Nanobody mutations at the surface of a phage portal protein

Target, a phage portal protein or possibly one domain of it: MIQVYEYNHQNELVRPIEVFERDEEGNYVIPDQCTTIAPPNNPSFYKAAFDVEKQQWYESATQEYIDSLKPAPLPLSDIELLKKQNALLSKQLTQLLAMQTGGTLE

Starting binder, a nanobody of 118 residues: QVQLVESGGGLVQAGGSLRLSCAASRSVFSINYMGWYRQAPGKQRELVADILKDGSTRYADSVKGRFTIARDNAKNTAYLQMNSLKPEDTAVYYCNALVWGYGNKFLWGQGTQVTVSS

Folding the sequences together gives this model.
Amino acid sequence: MIQVYEYNHQNELVRPIEVFERDEEGNYVIPDQCTTIAPPNNPSFYKAAFDVEKQQWYESATQEYIDSLKPAPLPLSDIELLKKQNALLSKQLTQLLAMQTGGTLE
Amino acid sequence: QVQLVESGGGLVQAGGSLRLSCAASRSVFSINYMGWYRQAPGKQRELVADILKDGSTRYADSVKGRFTIARDNAKNTAYLQMNSLKPEDTAVYYCNALVWGYGNKFLWGQGTQVTVSS
């Protein structure tokens, strides 16, 4: 048995296929739209597609699609947000005090 | 990061039923292929059933008519309903998925034990 990789009409990777059948010469009978070439794992593509002429997998994802997959930044916890707000306010207060007192703080 | 979380395994008497679940840890990514494989001690891992995003399914001959695979695309979850269980179904069951947008590679779960007593 060998494992091959099915690709669709857009040449995109679909699923693994296990092949058991052999011809009279002992070669495995590879189904249509399948390749014995494994898609790369490190690094892997965002949307692997198979170039039948070059016998190679390539990246078919658009940059727009890739950008759409980026997770949103995690929201700051309430405590972390308050800490940031306090730090900013402390800087602003220090600047205001420096302006009133000629740059001397207590 | 996408991780596969399997559940629903256990010990059951022959003729009984179990339902396995495989969920992706994040639902924002497109999962185009989900499949169940099993491995009994001393044997090679084999396909049990799989399902594509469009609902197309495949079954191993040994489970046809007894097992049903389904998926919930909104939850990125696959289910394997296992009826009329036999001692020969005893194995570790692994979930496998192809996740577009996260390396487009086949991910594997950690496996869940299914034991069918006679």
């Amino acid at each position: 048995m060998i494992q091959v990789y099915e690709y669709n009409h857009q040449n995109e990777l679909v699923r693994p296929i296990e092949v058991f059948e052999r011809d009279e010469e002992g070669n495995y009978v590879i189904p249509d739209q399948c390749t014995t070439i494994a898609p790369p794992n490190n690094p892997s593509f965002y949307k692997a597609a198979f170039d039948v002429e070059k016998q190679q997998w390539y990246e078919s994802a658009t940059q727009e699609y890739i950008d759409s997959l980026k997770p949103a930044p995690l929201p700051l916890s309430d405590i972390e947000l308050l800490k940031k707000q306090n730090a900013l306010l402390s800087k602003q207060l220090t600047q205001l005090l420096a302006m009133q007192t000629g740059g001397t703080l207590e | 990061q996408v991780q596969l979380v399997e559940s629903g395994g256990g010990l059951v008497q022959a003729g009984g039923s179990l339902r396995l679940s495989c969920a992706a840890s994040r639902s924002v990514f497109s999962i185009n292929y989900m499949g169940w494989y099993r491995q009994a001690p001393g044997k090679q891992r084999e396909l049990v059933a799989d399902i594509l995003k469009d609902g197309s399914t495949r079954y191993a001959d040994s489970v046809k008519g007894r097992f049903t695979i389904a998926r919930d695309n909104a939850k990125n979850t696959a289910y394997l309903q296992m009826n009329s269980l036999k001692p020969e179904d005893t194995a570790v069951y692994y979930c496998n998925a192809l996740v577009w947008g996260y390396g487009n590679k086949f991910l594997w779960g950690q496996g869940t034990q299914v034991t069918v007593s006679s």

Numbering runs sequentially along each chain rather than following an antibody scheme. The site had two main parts. Along one stretch of the target, mostly strand, Leu13, Val14, Arg15 and Pro16 met the binder's Tyr33, Leu52, Arg58, Leu98 and Phe106. Nearby, the target loop carrying Phe45, Tyr46 and Lys47 met the binder's third variable loop, CDR3. Binder Phe29 also rested on Leu69 in a target helix.

All structures and binding effects here were computed, not measured, and may be mistaken. Each candidate was built from the baseline, the best design up to that point, and compared with it.

1. Tyr33Trp, Leu98Asp and Asn104Phe together were predicted to be damaging. Binder Tyr33 had lain against target Arg15 and Pro16, Leu98 against Leu13 and Val14, and Asn104 against Phe45, Tyr46 and Ala48. No reliable pose emerged. Placing a carboxylate beside two hydrophobic side chains was plausibly costly, though any of the three mutations could have contributed.

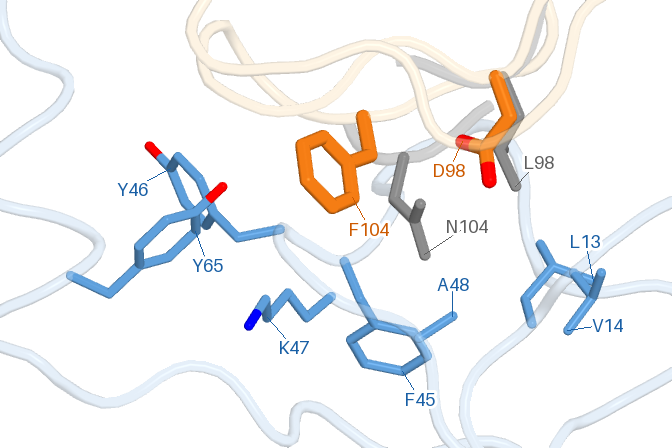
Asn104Phe and Leu98Asp are overlaid on the earlier pose near target Leu13, Val14, Phe45 and Tyr46, with old side chains gray, new ones orange and target residues blue. Only one of the repeated predictions is pictured each time, with dashes for its possible hydrogen bonds; the text goes by what most predictions agree on, which may be fewer bonds.

2. Leu52Phe made the nanobody less likely to bind, by the model. This CDR2 leucine had fitted against target Val14 and Arg15, and with phenylalanine the binder could not be placed confidently. Both residues are hydrophobic, so the larger, rigid ring was probably the wrong shape.

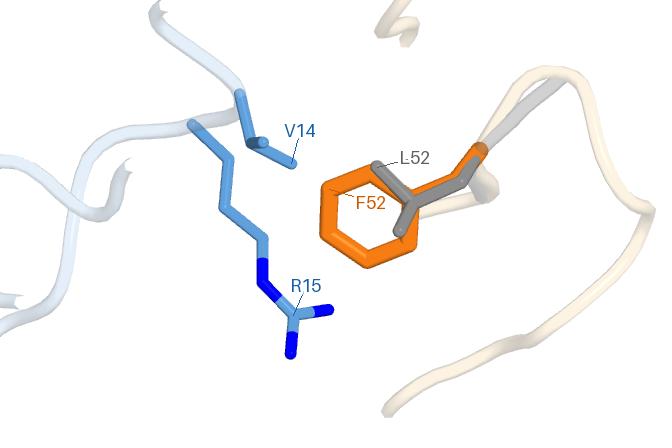
Leu52Phe is overlaid on the earlier pose beside target Val14 and Arg15.

3. The combination of Leu98Ile, Gly101Leu and Asn104Lys was predicted to be damaging. It altered the binder's contact with target Leu13 and Val14, along with both residues that made backbone hydrogen bonds to the target loop, Gly101 to Tyr46 and Asn104 to Phe45. The resulting pose was too uncertain to show which change mattered.

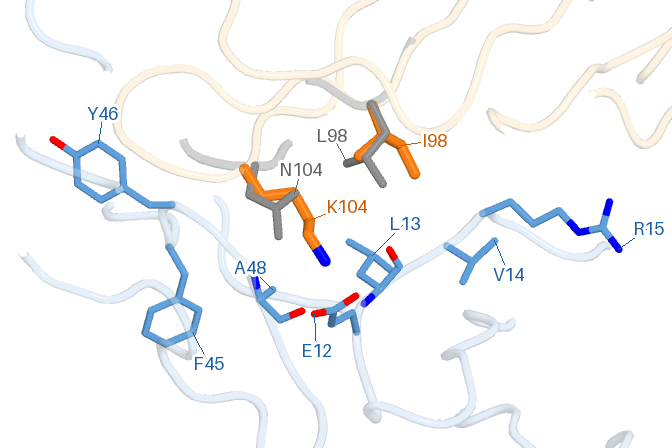
Asn104Lys and Leu98Ile are overlaid on the earlier pose near target Leu13, Val14, Phe45 and Tyr46.

4. Trp100Tyr, Tyr102Pro and Asn104Gln were predicted to be advantageous and were carried forward. Binder position 100 gave up packing on target Glu12 and Lys47, while position 102, previously without a steady contact, settled on Tyr46 and Leu69. Gln104 kept the backbone bond to target Phe45, added one from its backbone to Ser44, and reached the backbone of Ala48 with its longer amide side chain. These gains may have outweighed the losses, which included binder Phe106's contact with target Arg15.

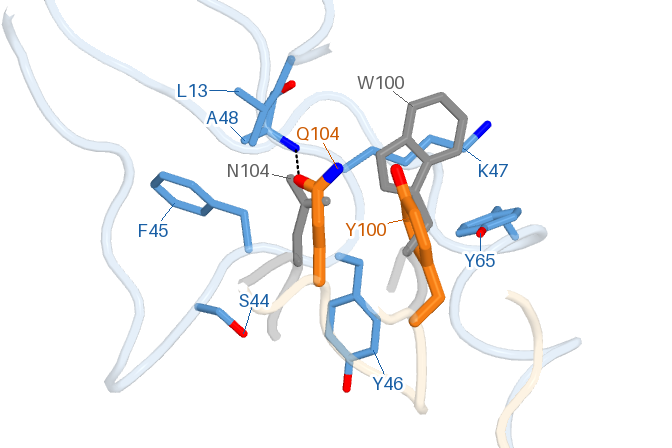
Asn104Gln and Trp100Tyr are shown with target Ser44, Phe45, Tyr46, Lys47 and Ala48.

5. With Arg58Met, Leu98Val and Pro102Trp, the binder was far less likely to bind, by the model. Its Arg58 had packed on target Arg15 despite their like charges and had hydrogen-bonded to the backbone of Pro16, a bond methionine's side chain cannot donate. The binder's contacts with target Leu13, Tyr46 and Leu69 were also at stake, and no dependable pose separated the effects.

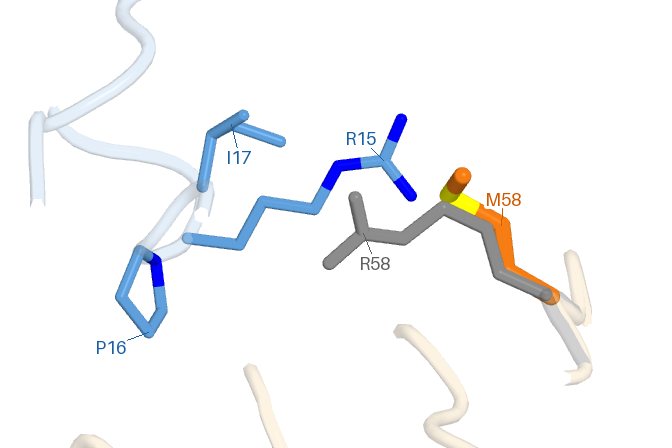
Arg58Met is overlaid on the earlier pose near target Arg15, Pro16 and Ile17.

6. Phe29Leu, Ser56Thr and Pro102Ile gave a design more likely to bind, by the model, and it became the baseline. Binder position 29, in CDR1, switched from target Leu69 to Tyr65, and Gln104 gained packing on target Lys47. However, Ile102 only grazed target Tyr46, and position 56 had no steady contact before or after. The contacts did not clearly explain the gain.

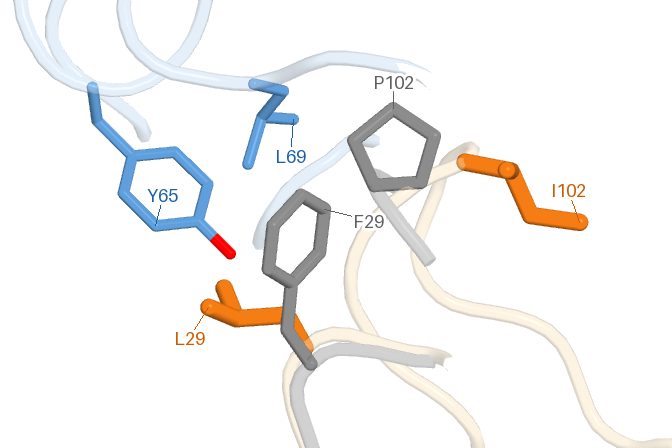
Phe29Leu and Pro102Ile are shown near target Tyr65 and Leu69, with the old binder laid onto the new pose.

7. Leu98Phe, Gly101Arg and Gly103Ser were predicted to be severely damaging. Binder Leu98 had rested on target Leu13, while both glycines had only skimmed the surface around Tyr46. No convincing pose remained. Crowding at position 98 or reduced flexibility in CDR3 could have been responsible.

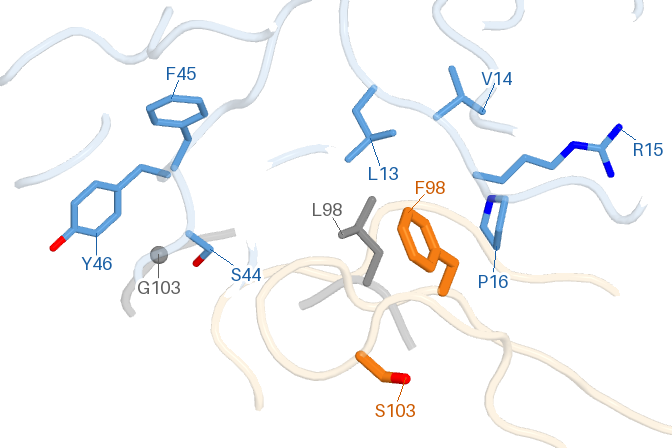
Leu98Phe and Gly103Ser are shown with target Leu13 to Pro16 and Ser44 to Tyr46.

8. Leu98Trp, Gly103Asp and Gln104Asn left the binder less likely to bind, by the model. It adopted a different pose, with Trp98 touching target Pro16 as well as Leu13 and Asp103 just brushing Asn41. Binder position 104 abandoned target Ser44 to Ala48 for Gln3, Tyr5, Ala38 and Pro39. These new contacts apparently did not compensate for losing the hydrogen bonds along the loop.

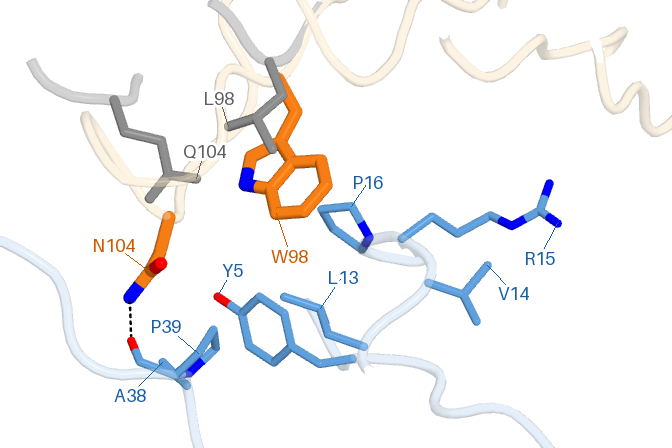
Gln104Asn and Leu98Trp are shown near target Tyr5, Leu13, Pro16 and Pro39, with the old binder laid onto the new pose.

9. Phe106Trp alone was predicted to be damaging. The binder's phenylalanine had touched target Tyr5, Leu13 and Pro16. Tryptophan kept the latter two and the backbone bond to Asn41, but exchanged Tyr5 for Arg15. The larger ring seemed to fit this hydrophobic patch less well.

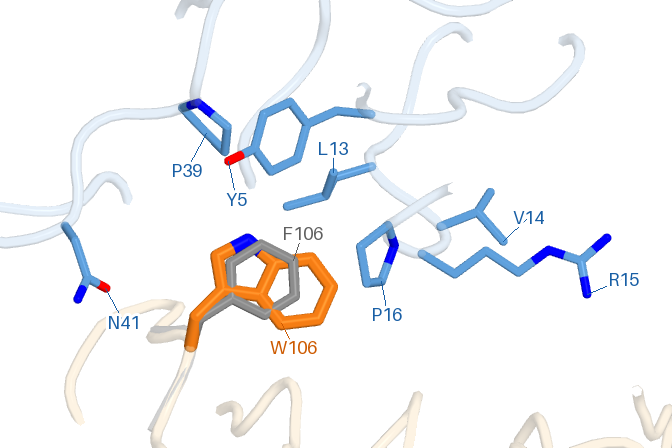
Phe106Trp is shown among target Tyr5, Leu13, Arg15, Pro16 and Asn41.

10. Gly101Glu, Gln104Ser and Lys105Glu made binding less likely, by the model. The pose shifted, with binder Glu101 packing on target Leu69 and position 105 staying peripheral. Ser104 still bonded to the target backbone but lost the Ser44 bond and the packing on Leu13, Tyr46 and Lys47. Binder Leu29 left target Tyr65, and Phe106 lost its bond to Asn41 while regaining Arg15, so the cost may have been spread across the interface.

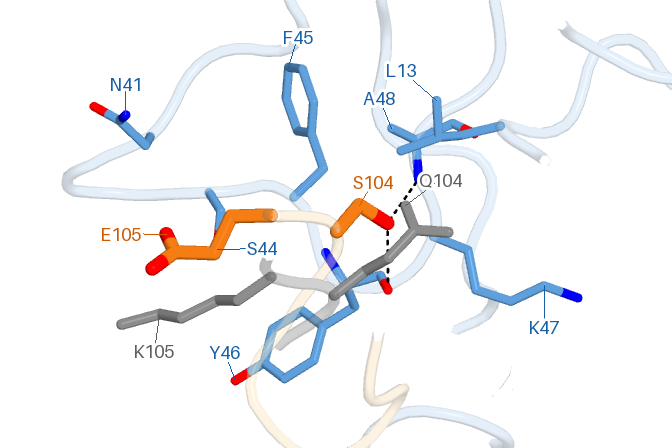
Gln104Ser and Lys105Glu are shown with target Asn41 and Ser44 to Ala48.

11. Gly103Trp was predicted to be strongly advantageous and was adopted into the baseline. The binder's glycine had made only glancing contact with target Ser44, Phe45 and Tyr46, whereas tryptophan packed against both aromatic residues. Its broad indole ring probably buried hydrophobic surface that glycine had left uncovered. Because it came alone, this mutation could take the credit.

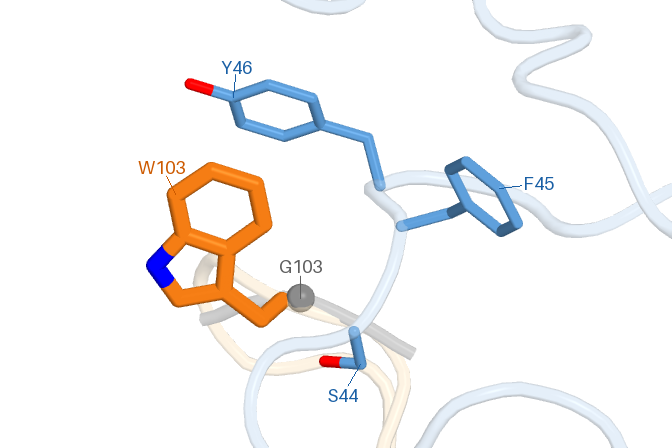
Gly103Trp is shown beside target Ser44, Phe45 and Tyr46.

12. Ile102His, Trp103Gln and Gln104Val produced a candidate much less likely to bind, by the model. In the baseline, binder Ile102 packed on target Tyr46, Trp103 covered Phe45 and Tyr46, and Gln104 bonded to Ala48. No trustworthy pose survived, plausibly because polar groups replaced the hydrophobic packing while valine removed a hydrogen-bonding side chain.

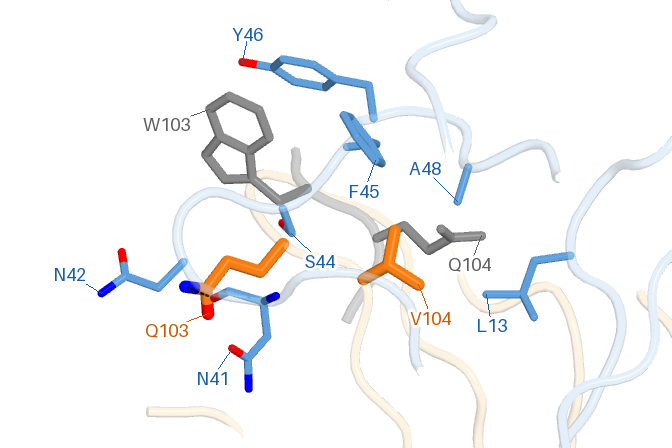
Gln104Val and Trp103Gln are shown near target Phe45, Tyr46 and Ala48.

13. Together, Leu29Val, Asp50Arg and Phe106Leu were predicted to be highly damaging. They shrank the binder side chains facing target Tyr65 and the Tyr5, Leu13 and Pro16 patch, and reversed a charge lying just within reach of target Arg15. Repulsion and lost packing were both possible, but the pose was unresolved.

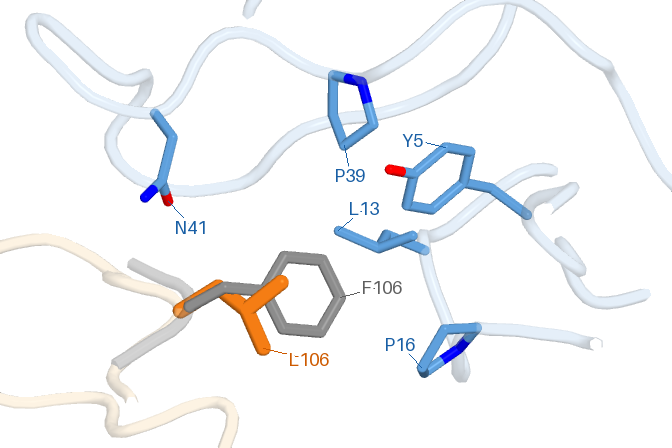
Phe106Leu is overlaid on the earlier pose near target Tyr5, Leu13 and Pro16.

14. Phe106Leu by itself was predicted to be damaging. Leucine retained target Tyr5 and the backbone bond to Asn41 but lost Leu13 and Pro16, while binder Tyr100 picked up target Lys47. Leucine appeared too small to span the patch. The penalty was milder than in candidate 13, suggesting that the other mutations there had added to it.

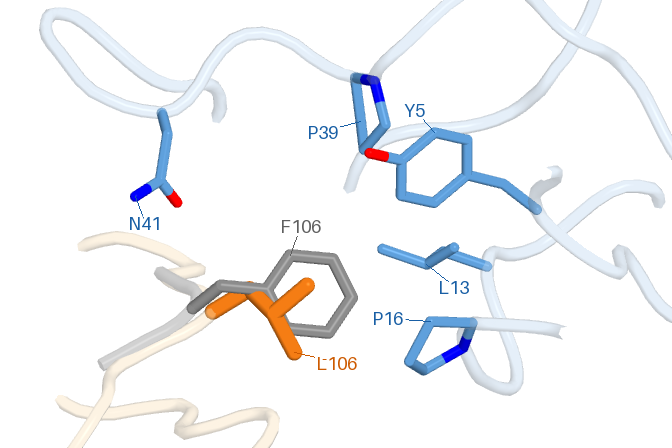
Phe106Leu is shown with target Tyr5, Leu13, Pro16 and Asn41.

15. By the model, Tyr33Ser, Arg58Asn and Phe106Tyr made the binder far less likely to bind. All three original residues had contacted target Pro16, and the first two also Arg15. Shortening two side chains and adding a hydroxyl to the third may have undermined this shared surface, though no firm pose was available to check.

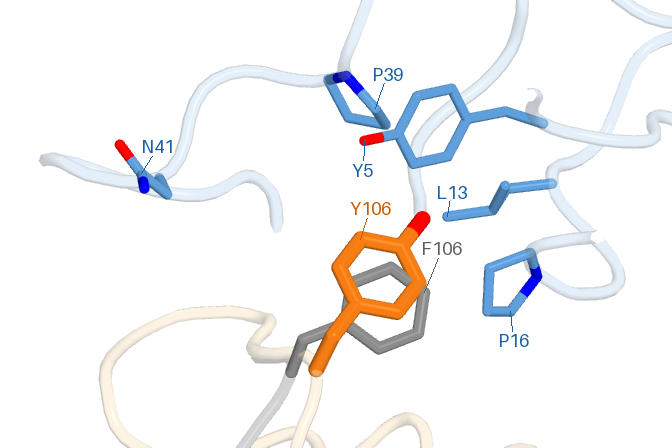
Phe106Tyr is shown near target Tyr5, Leu13 and Pro16.

16. Lys53Arg was predicted to be tolerated, with essentially no change, and was not kept. Neither residue at this CDR2 position made steady contact with the target, and the positive charge was preserved, so little effect would be expected.

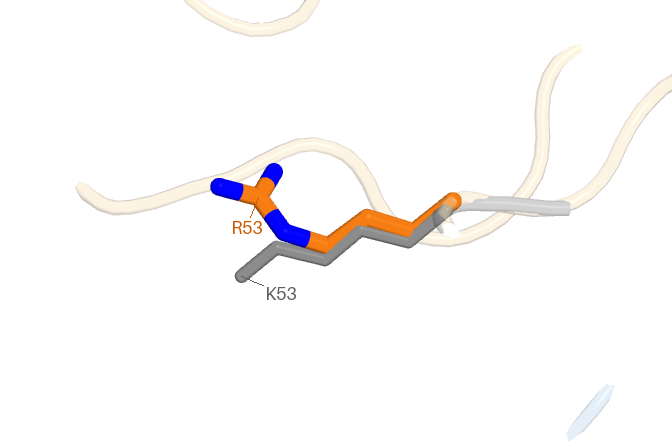
Lys53Arg is shown with no target residue close enough to be drawn.

17. On its own, Gln104Ser was predicted to be very damaging. Serine still hydrogen-bonded to the backbone of target Phe45 and Tyr46, but the bonds to Ser44 and Ala48 and the packing on Lys47 and Ala48 disappeared. As in candidate 10, binder Phe106 traded its bond to target Asn41 for contact with Arg15. Glutamine's length and amide thus seemed to help seat the neighboring part of CDR3 too.

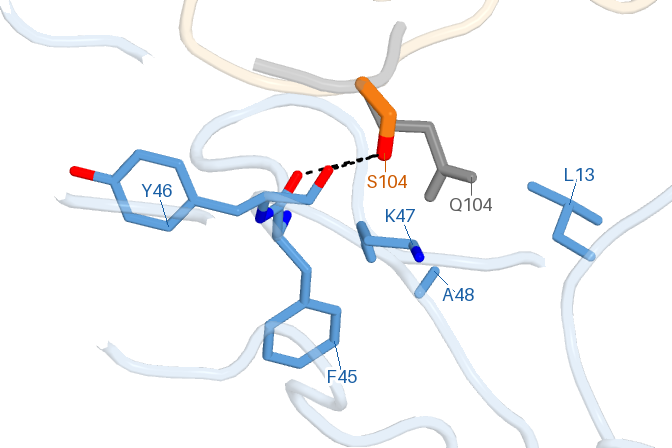
Gln104Ser is shown beside target Phe45, Tyr46, Lys47 and Ala48.

18. Leu29Phe, Arg58Tyr and Gly101Pro rendered binding much less likely, by the model. Binder Leu29 had rested on target Tyr65, Arg58 had bonded to Pro16, and Gly101 had brushed Leu69. The binder could no longer be positioned with confidence. Losing the arginine or stiffening CDR3 with proline might explain this, but neither was tested alone.

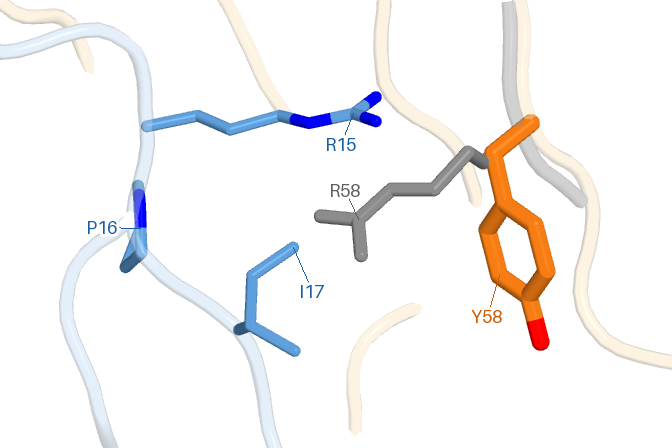
Arg58Tyr is overlaid on the earlier pose near target Arg15, Pro16 and Ile17.

The best design overall was candidate 11: QVQLVESGGGLVQAGGSLRLSCAASRSVLSINYMGWYRQAPGKQRELVADILKDGTTRYADSVKGRFTIARDNAKNTAYLQMNSLKPEDTAVYYCNALVYGIWQKFLWGQGTQVTVSS

It differed from the start by Phe29Leu, Ser56Thr, Trp100Tyr, Tyr102Ile, Gly103Trp and Asn104Gln. It had a confidently modelled interface and was far more likely to bind than the starting nanobody, by the model.

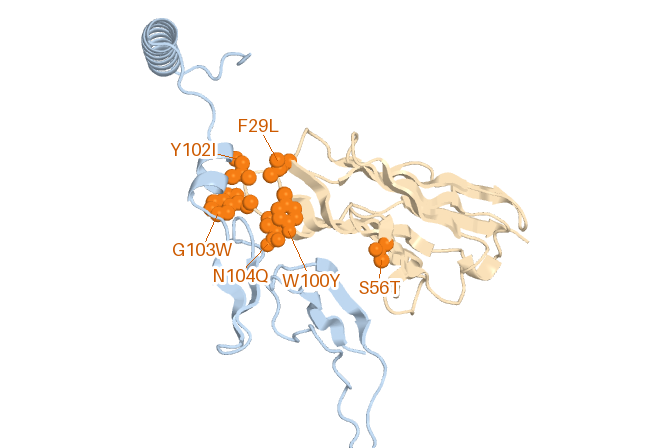
The final complex shows the target in pale blue and the binder in pale orange, with side chains that differ from the start as orange spheres.

For this target, the predictions favored a large aromatic at binder position 103, covering target Phe45 and Tyr46, and glutamine at 104, hydrogen-bonding along Ser44 to Ala48. They favored phenylalanine at 106, which spanned target Tyr5, Leu13 and Pro16 where larger and smaller residues did not, and leucine over phenylalanine at 52, against target Val14 and Arg15. Single mutations supported each of these preferences.

Evidence elsewhere came only from grouped mutations. It favored aliphatic side chains at binder positions 29, 98 and 102, facing target Tyr65, Leu13 and Tyr46 respectively, along with glycine at 101 and Tyr33 and Arg58 against target Arg15 and Pro16. The predictions argued against cutting position 104 back to serine, resizing 106 or enlarging 52. More tentatively, they argued against replacing Leu98, or removing Arg58 merely because it lay near a like charge.